# Reshaping a nanobody interface with a divalent cation tolerance protein

The target is a periplasmic divalent cation tolerance protein from Synechococcales. Its binding site combines helical surfaces with neighboring loops, mixing hydrophobic and charged side chains. Every structure and binding effect described here is computed, not measured.

Target sequence: MTGSIDQEQQLLTIHTTVANLDDARQLARRVVAGRLAACAQLQPIDSLYFWKGELVEEQEIRISFKTSRGQQPALMELIREAHPYELPEISTTPLQDVDPAYRRWLIEQVQPSGAPAPAQEPKKEPEQEPKSPWQSDPIAER

Starting nanobody: EVQLVESGGGVVQPGGSLRLSCVASRIISRIGVMAWYRQTPGNQRDWLATIISSGSSNYADSVKGRFTVSRDNAKNTVYLQMNSLRPEDTALYYCRDISNDYWGQGTLVTVSS

Predicted starting complex, target first:
């Protein structure tokens, strides 16, 4: 175990759900643009549960935020404060055995090193917008 | 009209210190998760520090140990104490209330001899 910086760079997923895709995108944009998470993954789900004595069945969007332990307290508080639900799901799952290239990319988004770039032509690809059907996008691995 | 106002920017020599303030207008009854960013011309806005309601904070590695964020919830104000300033800290500094989705206008910090 090393110092507090290494603990702050431990990776995790923070989970929540919202009613629809527009709400999911609005929250996700705020979180990712704020650097509270490196990415947000949005999945349509069907939920069944009891609420105030009634069995509820509804479609929702599950949001999975990939982030670091350093950003966890702020992200959880933001979700609590900005969430449209009265009682939102807010839970975390640690990430183990993360691929080194993905780990480095993730940490750079939420714990930037500030290392000076070379004077030459640094790569200026949009790290937040690229999507790739093959997931081996050279930008994501760089 | 303006929901967050930064102040305290200016010109300082390398090694010097500055304290930035970010004051929320009365429209914001309570500031939320607050953060500081900076931007140089032609570059993205860089995240520096975040502070939550309890006062717990997190910092980018580039400023950790030199910058301290703090808040006064009674005054709806957030501060950024910047010590051991370097020329590469020259930038426009912004505060943001992430919970209420407001940005400040920015305050300029110039570090030069």
């Amino acid at each position: 175990m090393t110092g507090s910086i290494d603990q702050e760079q431990q990776l995790l997923t923070i989970h929540t759900t919202v009613a629809n895709l527009d709400d999911a995108r609005q929250l996700a944009r705020r979180v990712v643009a704020g650097r509270l998470a490196a990415c947000a993954q949005l999945q349509p789900i069907d939920s069944l549960y009891f609420w105030k004595g009634e069995l509820v069945e509804e479609q929702e969007i599950r949001i999975s935020f990939k982030t670091s332990r350093g950003q966890q307290p702020a992200l959880m508080e933001l979700i609590r404060e900005a969430h449209p639900y009265e009682l939102p799901e807010i839970s975390t799952t640690p990430l183990q055995d993360v691929d080194p290239a993905y780990r480095r990319w993730l940490i750079e988004q939420v714990q930037p090193s500030g290392a000076p770039a070379p004077a030459q032509e640094p790569k200026k690809e949009p790290e937040q917008e690229p999507k790739s059907p093959w997931q081996s996008d050279p930008i994501a691995e760089r | 009209e303006v929901q967050l106002v930064e102040s305290g920017g200016g010109v300082v020599q390398p090694g010097g210190s500055l304290r930035l303030s970010c004051v929320a207008s009365r429209i914001i009854s309570r500031i939320g998760v607050m953060a500081w960013y900076r931007q140089t011309p032609g570059n993205q806005r860089d995240w520096l520090a975040t502070i939550i309601s309890s006062g717990s904070s997190n910092y980018a590695d580039s400023v950790k140990g030199r910058f301290t964020v703090s808040r006064d919830n009674a005054k709806n104000t957030v501060y950024l104490q910047m010590n051991s300033l370097r020329p590469e800290d020259t930038a426009l500094y912004y505060c943001r209330d992430i919970s209420n989705d407001y940005w400040g206008q920015g305050t300029l910090v110039t570090v030069s001899s």

Numbering is sequential along each chain, with no antibody scheme. Each round makes substitutions in the working design, the best binder so far.

## The CDR loops and the Glu77 helix

Round 1 tests G32L+Y59H+D101E. The binder's Gly32 grazes target Glu81, Tyr59 hydrogen-bonds through its backbone to Gln111, and Asp101 rests on Arg30. The variant is predicted to engage the target far less tightly than the working design. No reliable pose emerges, leaving the cause open.

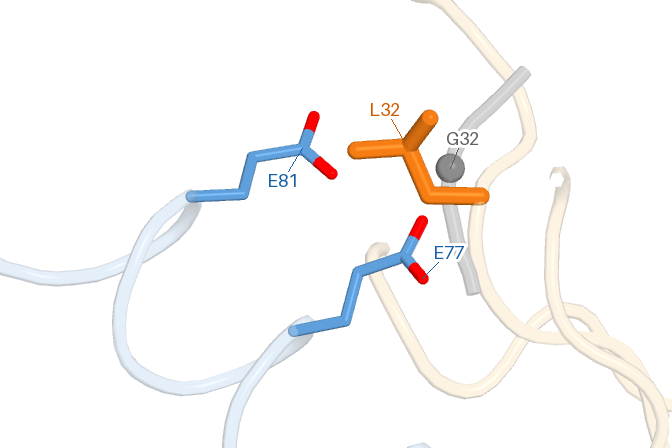
G32L near target Glu77 and Glu81, with the old side chain gray, the new one orange and target residues blue. Here and below, any dashes link polar atoms that lie close in one sampled model; the text goes by what most predictions agree on, which may be fewer bonds.

Round 2 tests I52S+I98L. The binder's Ile52 covers target Pro73, Ala74 and Glu77, while Ile98 contacts Arg30, Leu36 and Leu78. Here predicted binding worsens greatly. Ser52 only brushes Glu77, while Leu98 keeps Leu78 and bonds to Arg30 through its backbone. The pose shifts, losing contacts with target Gln111 and Pro112. Serine is probably too small and polar to replace Ile52.

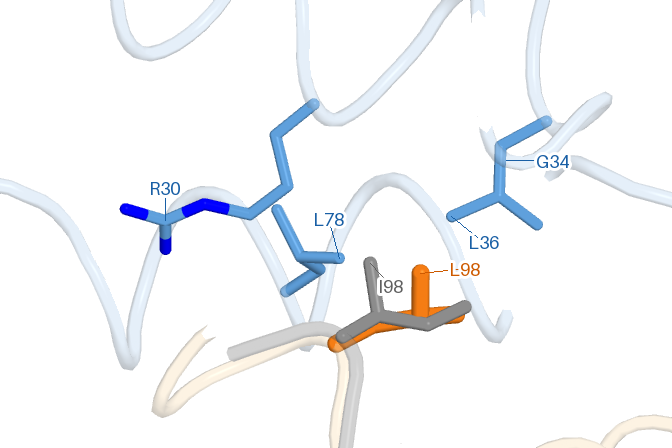
I98L near target Arg30, Leu36 and Leu78, with the old binder overlaid on the new pose.

Round 3 tests V33I+I52F+S57T. The binder's Val33 sits against target Glu77 and Leu78, beside Ile52's patch; Ser57 has no stable contact. This combination is expected to bind much more loosely. Its placement is uncertain, and enlarging two neighboring side chains may crowd the helix.

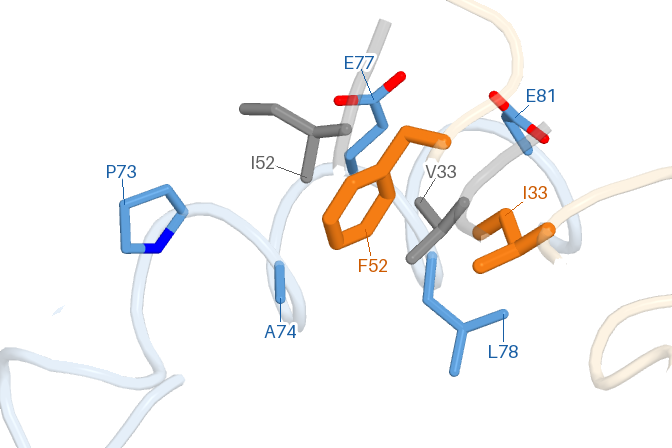
I52F and V33I near target Pro73, Ala74, Glu77 and Leu78.

Round 4, I52L+S99F, changes Ile52 along with Ser99, which hydrogen-bonds to target Glu81 and, through its backbone, to Arg30. The prediction places it far below the working design, without a dependable pose. Phenylalanine has no hydroxyl to offer Glu81, which may contribute.

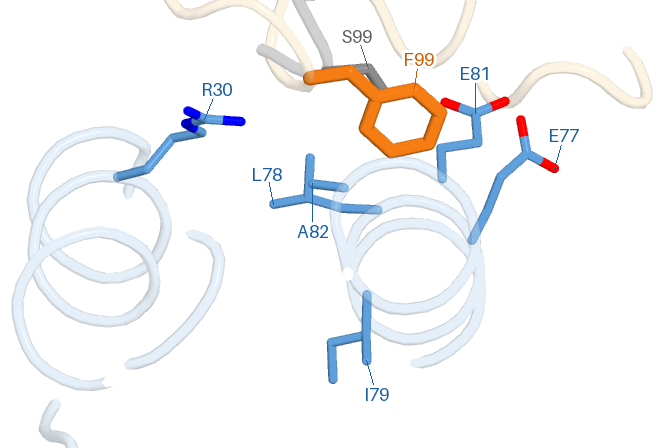
S99F near target Arg30 and Glu81, overlaid on the working design's pose.

Round 5, I52Y+Y59S, alters the binder's contacts with the Ala74 patch and Gln111. The variant is predicted to engage the target far less tightly. It has no settled pose; a tyrosine ring may be too bulky where isoleucine fits.

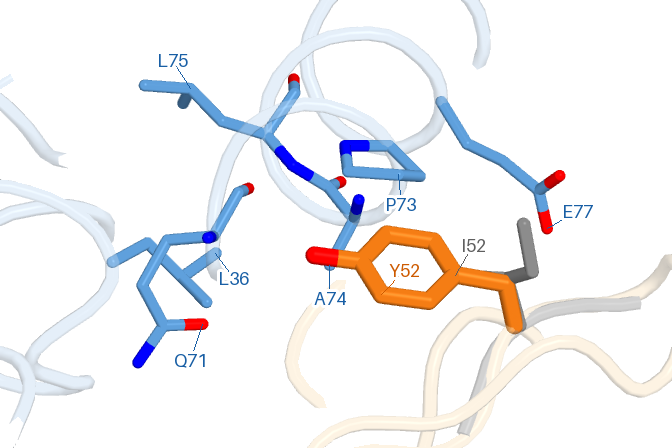
I52Y near target Pro73, Ala74 and Glu77, overlaid on the working design's pose.

## From Leu36 to Gly70

Round 6, I52L+I98L+N100Y, swaps the isoleucines on the target's Ala74 and Leu78 patches and replaces Asn100, which has no lasting contact. Modelled binding worsens sharply, with no trustworthy pose. Leucine branches differently from isoleucine and may suit position 52 poorly, though it is never tested alone.

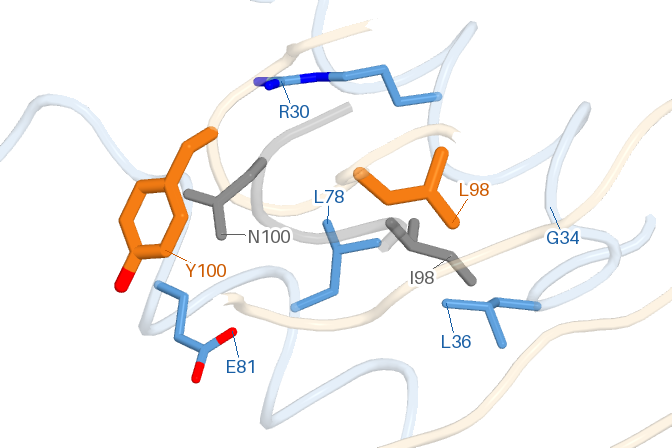
I98L and N100Y near target Arg30, Leu36, Leu78 and Glu81.

Round 7 tests T50R+S53M. The binder's Thr50 skims target Leu36, Gln71 and Ala74, and Ser53 hydrogen-bonds to Glu77 through both backbone and side chain. This pair is expected to bind much more loosely. No clear pose results. Arginine may not fit the largely nonpolar space, and methionine cannot replace the hydroxyl.

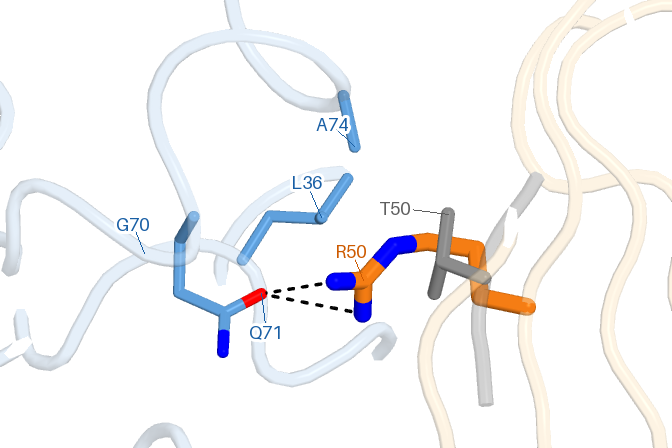
T50R near target Leu36, Gln71 and Ala74.

Round 8, S53D+N58P, replaces Glu77's partner Ser53 and also Asn58, which hydrogen-bonds to target Gln111 and the Gly70 backbone. It falls far below the working design in predicted binding and cannot be placed reliably. Aspartate may repel Glu77, while proline donates no hydrogen bonds.

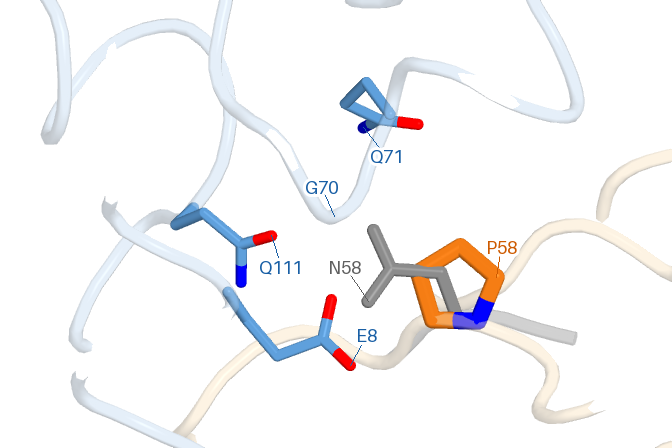
N58P near target Gly70, Gln71 and Gln111, overlaid on the working design's pose.

## Around Arg30 and Glu81

Round 9, S99L+D101S, changes two binder residues touching target Arg30, of which Ser99 also bonds to Glu81. The variant is predicted to engage the target far less tightly. The pose is unresolved, plausibly because both a hydrogen-bond donor and a complementary charge disappear.

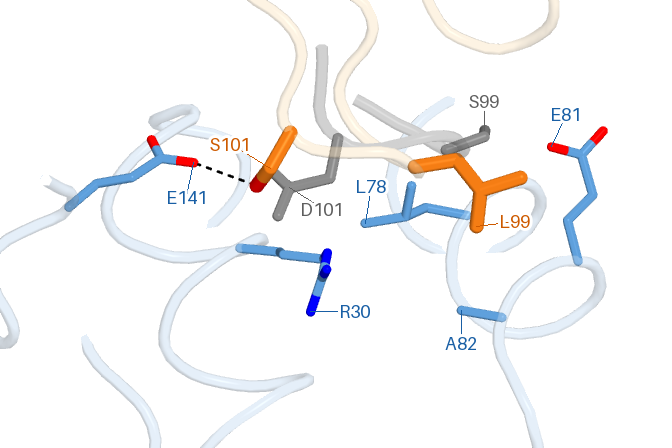
S99L and D101S near target Arg30 and Glu81.

Round 10, Y59S+S99N, revisits the binder's links to target Gln111, Arg30 and Glu81. Predicted binding worsens. Asn99 keeps both hydrogen bonds and reaches Leu78, and binder Ser62 gains a backbone bond with Pro112. However, Ser59 only grazes Gln111 and Ile52 leaves Glu77. Tyrosine's ring may help position the backbone at 59.

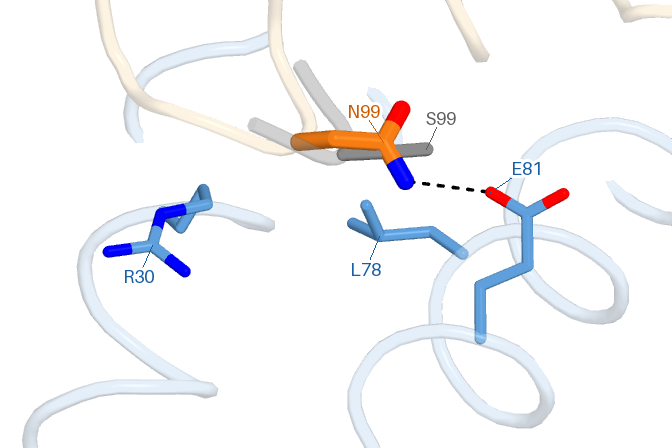
S99N near target Arg30, Leu78 and Glu81.

Round 11, V33R+N58T+D101W, replaces the binder's contacts with target Leu78, Gly70 and Arg30, respectively. The trio is expected to bind much more loosely. With no credible pose, crowding by arginine or tryptophan is only a guess.

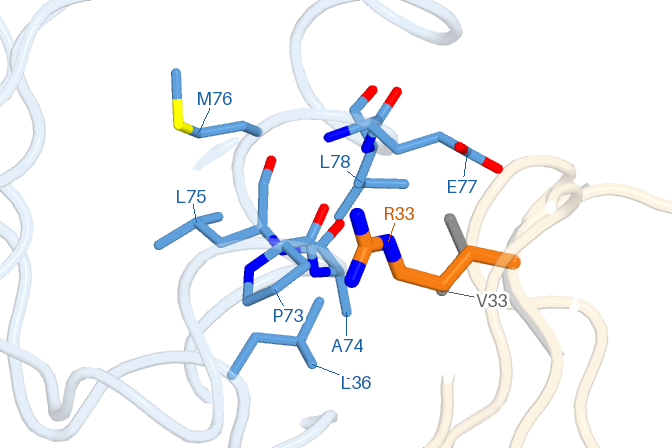
V33R near target Ala74, Glu77 and Leu78, overlaid on the working design's pose.

Round 12 tests S54D+I98L+S99T. The binder's Ser54 has no persistent contact, Ile98 lies on target Arg30, Leu36 and Leu78, and Ser99 bonds to Arg30 and Glu81. The prediction places it above the working design, so all three substitutions carry forward. Leu98 holds both target leucines and adds a backbone bond to Arg30, Thr99 preserves serine's bonds, and Asp54 still makes no steady contact. CDR3 may sit better, although no single substitution can be credited. Leu98's earlier setbacks both came with changes to Ile52.

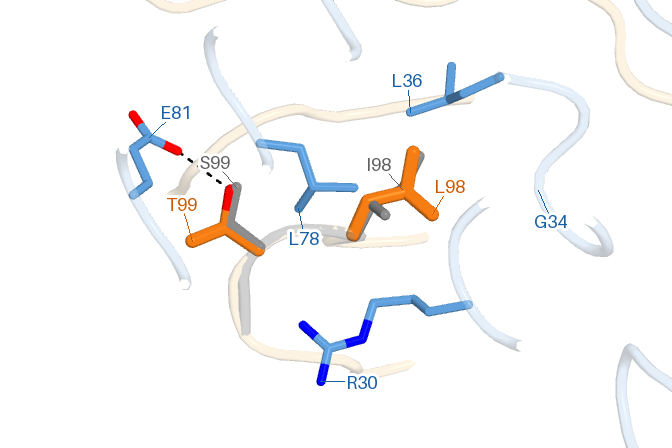
S99T and I98L near target Arg30, Leu36, Leu78 and Glu81, with the old binder overlaid on the new pose.

## Along the helix from Gly70 to Glu81

Round 13 tests G32K+V33N+Y59S. The binder's Gly32 lies near target Glu81, Val33 contacts Glu77 and Leu78, and Tyr59 bonds to Gln111. The variant is predicted to engage the target far less tightly than the new working design. No convincing pose forms; polar asparagine probably makes a poor partner for Leu78.

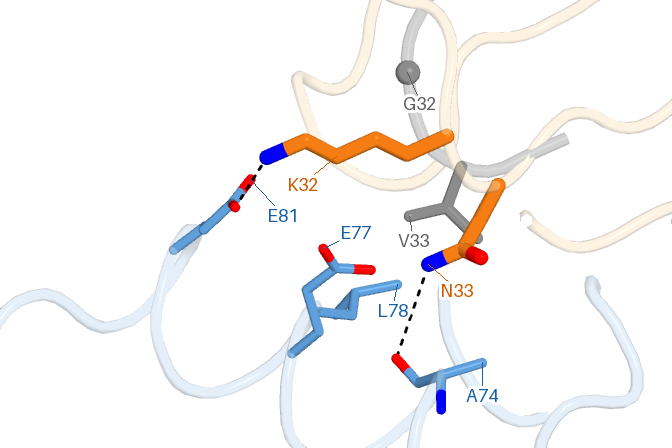
V33N and G32K near target Glu77, Leu78 and Glu81.

Round 14, V33Y+S53N, changes two binder residues that meet target Glu77, one by packing and one by hydrogen bonding. Modelled binding worsens greatly and the pose is uncertain. Both replacements are larger and may not fit against the helix.

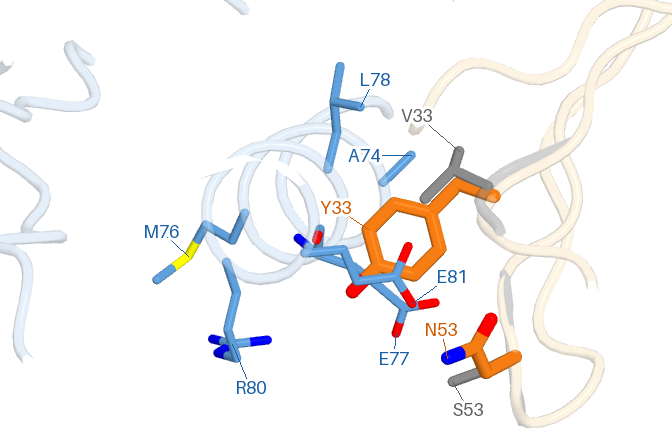
V33Y and S53N near target Glu77 and Leu78, overlaid on the working design's pose.

Round 15 tests N58S+D101T. The binder's Asn58 bonds to target Gly70 and Gln111, and Asp101 now forms a salt bridge with Arg30. This pair is expected to bind much more loosely. Ser58 bonds to Gln71 instead, Thr101 touches Arg30 without pairing charges, and Tyr59 loses Gln111. Weakening both ends of the interface likely explains the drop.

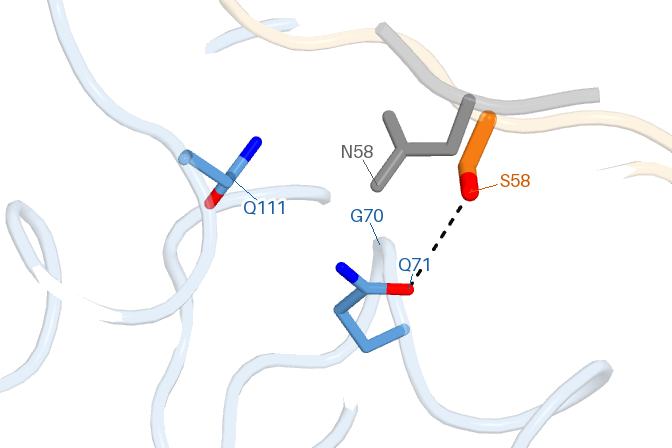
N58S near target Gly70, Gln71 and Gln111.

Round 16 tests T50V+R96Y. The binder's Thr50 lightly touches target Leu36 and Ala74, and Arg96 grazes Arg30 and Gly34. The prediction places it far above the working design, and both substitutions are kept. Val50 packs against Ala74, while Tyr96 only brushes Arg30. Binder Asn58 gains a hydrogen bond to Gln71, and Ser62 a backbone bond with Pro112. Trading a hydroxyl for a methyl may suit the nonpolar patch, and removing Arg96 may relieve repulsion from Arg30; their contributions cannot be separated.

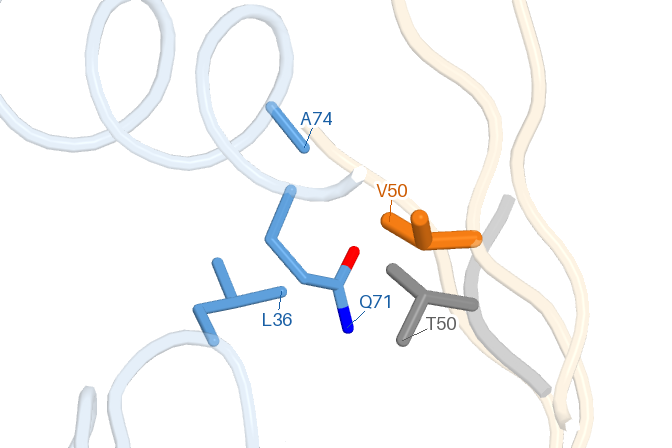
T50V near target Leu36, Gln71 and Ala74.

Round 17 tests G32N+S53N+N58S. The binder's Gly32 skims target Glu81, Ser53 bonds to Glu77, and Asn58 bonds to Gly70 and Gln71. The variant is predicted to engage the target less tightly. Asn32 packs against Glu77 and Glu81, but Asn53 loses the Glu77 bonds and Ser58 keeps only its Gly70 bond. The Thr99 bond to Glu81 and the Asp101 salt bridge also vanish, so lost polar contacts probably outweigh the added packing.

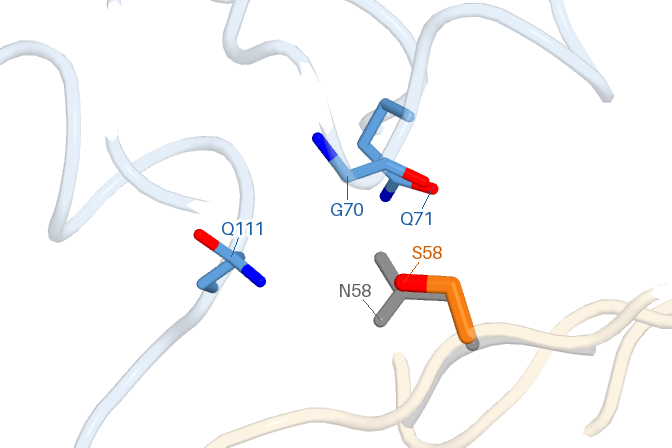
N58S near target Gly70, Gln71 and Gln111.

## The whole interface

The best design comes from round 16 and carries T50V+S54D+R96Y+I98L+S99T. It is predicted to bind far better than the starting nanobody, with a confidently modelled interface.

Final design: EVQLVESGGGVVQPGGSLRLSCVASRIISRIGVMAWYRQTPGNQRDWLAVIISDGSSNYADSVKGRFTVSRDNAKNTVYLQMNSLRPEDTALYYCYDLTNDYWGQGTLVTVSS

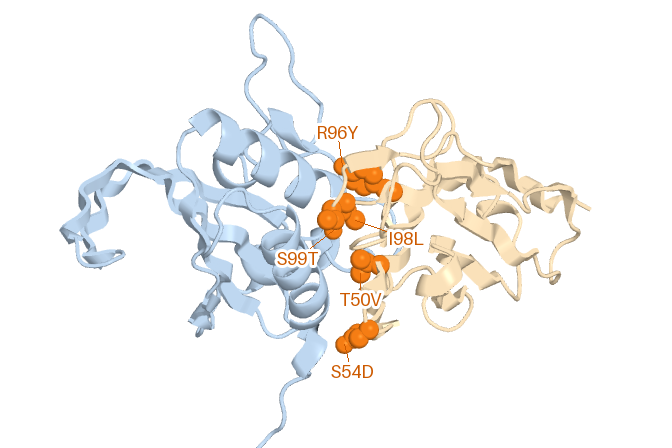
The final complex, with the target pale blue, the binder pale orange and side chains that differ from the start as orange spheres.

The predictions favor modest aliphatic side chains at the binder's center: Val33, Val50, Ile52 and Leu98, covering target Leu36, Pro73, Ala74 and Leu78. Around them, they favor hydroxyls at Ser53 and Thr99 for target Glu77 and Glu81, an amide at Asn58 for Gly70 and Gln71, and a negative charge at Asp101 for Arg30. Uncharged tyrosine is favored at 96, at least alongside Val50.

The remaining support comes from binder Tyr37 on target Gly34, Trp47 on Arg35, Gln71 and Pro112, and backbone bonds from Tyr59, Asp61 and Ser62 to Gln111 and Pro112.

Although every substitution is tested in combination, the predictions argue against replacing Val33, Ile52 or Tyr59, putting large hydrophobic groups at 99, or disturbing the polar contacts at 53, 58 and 101.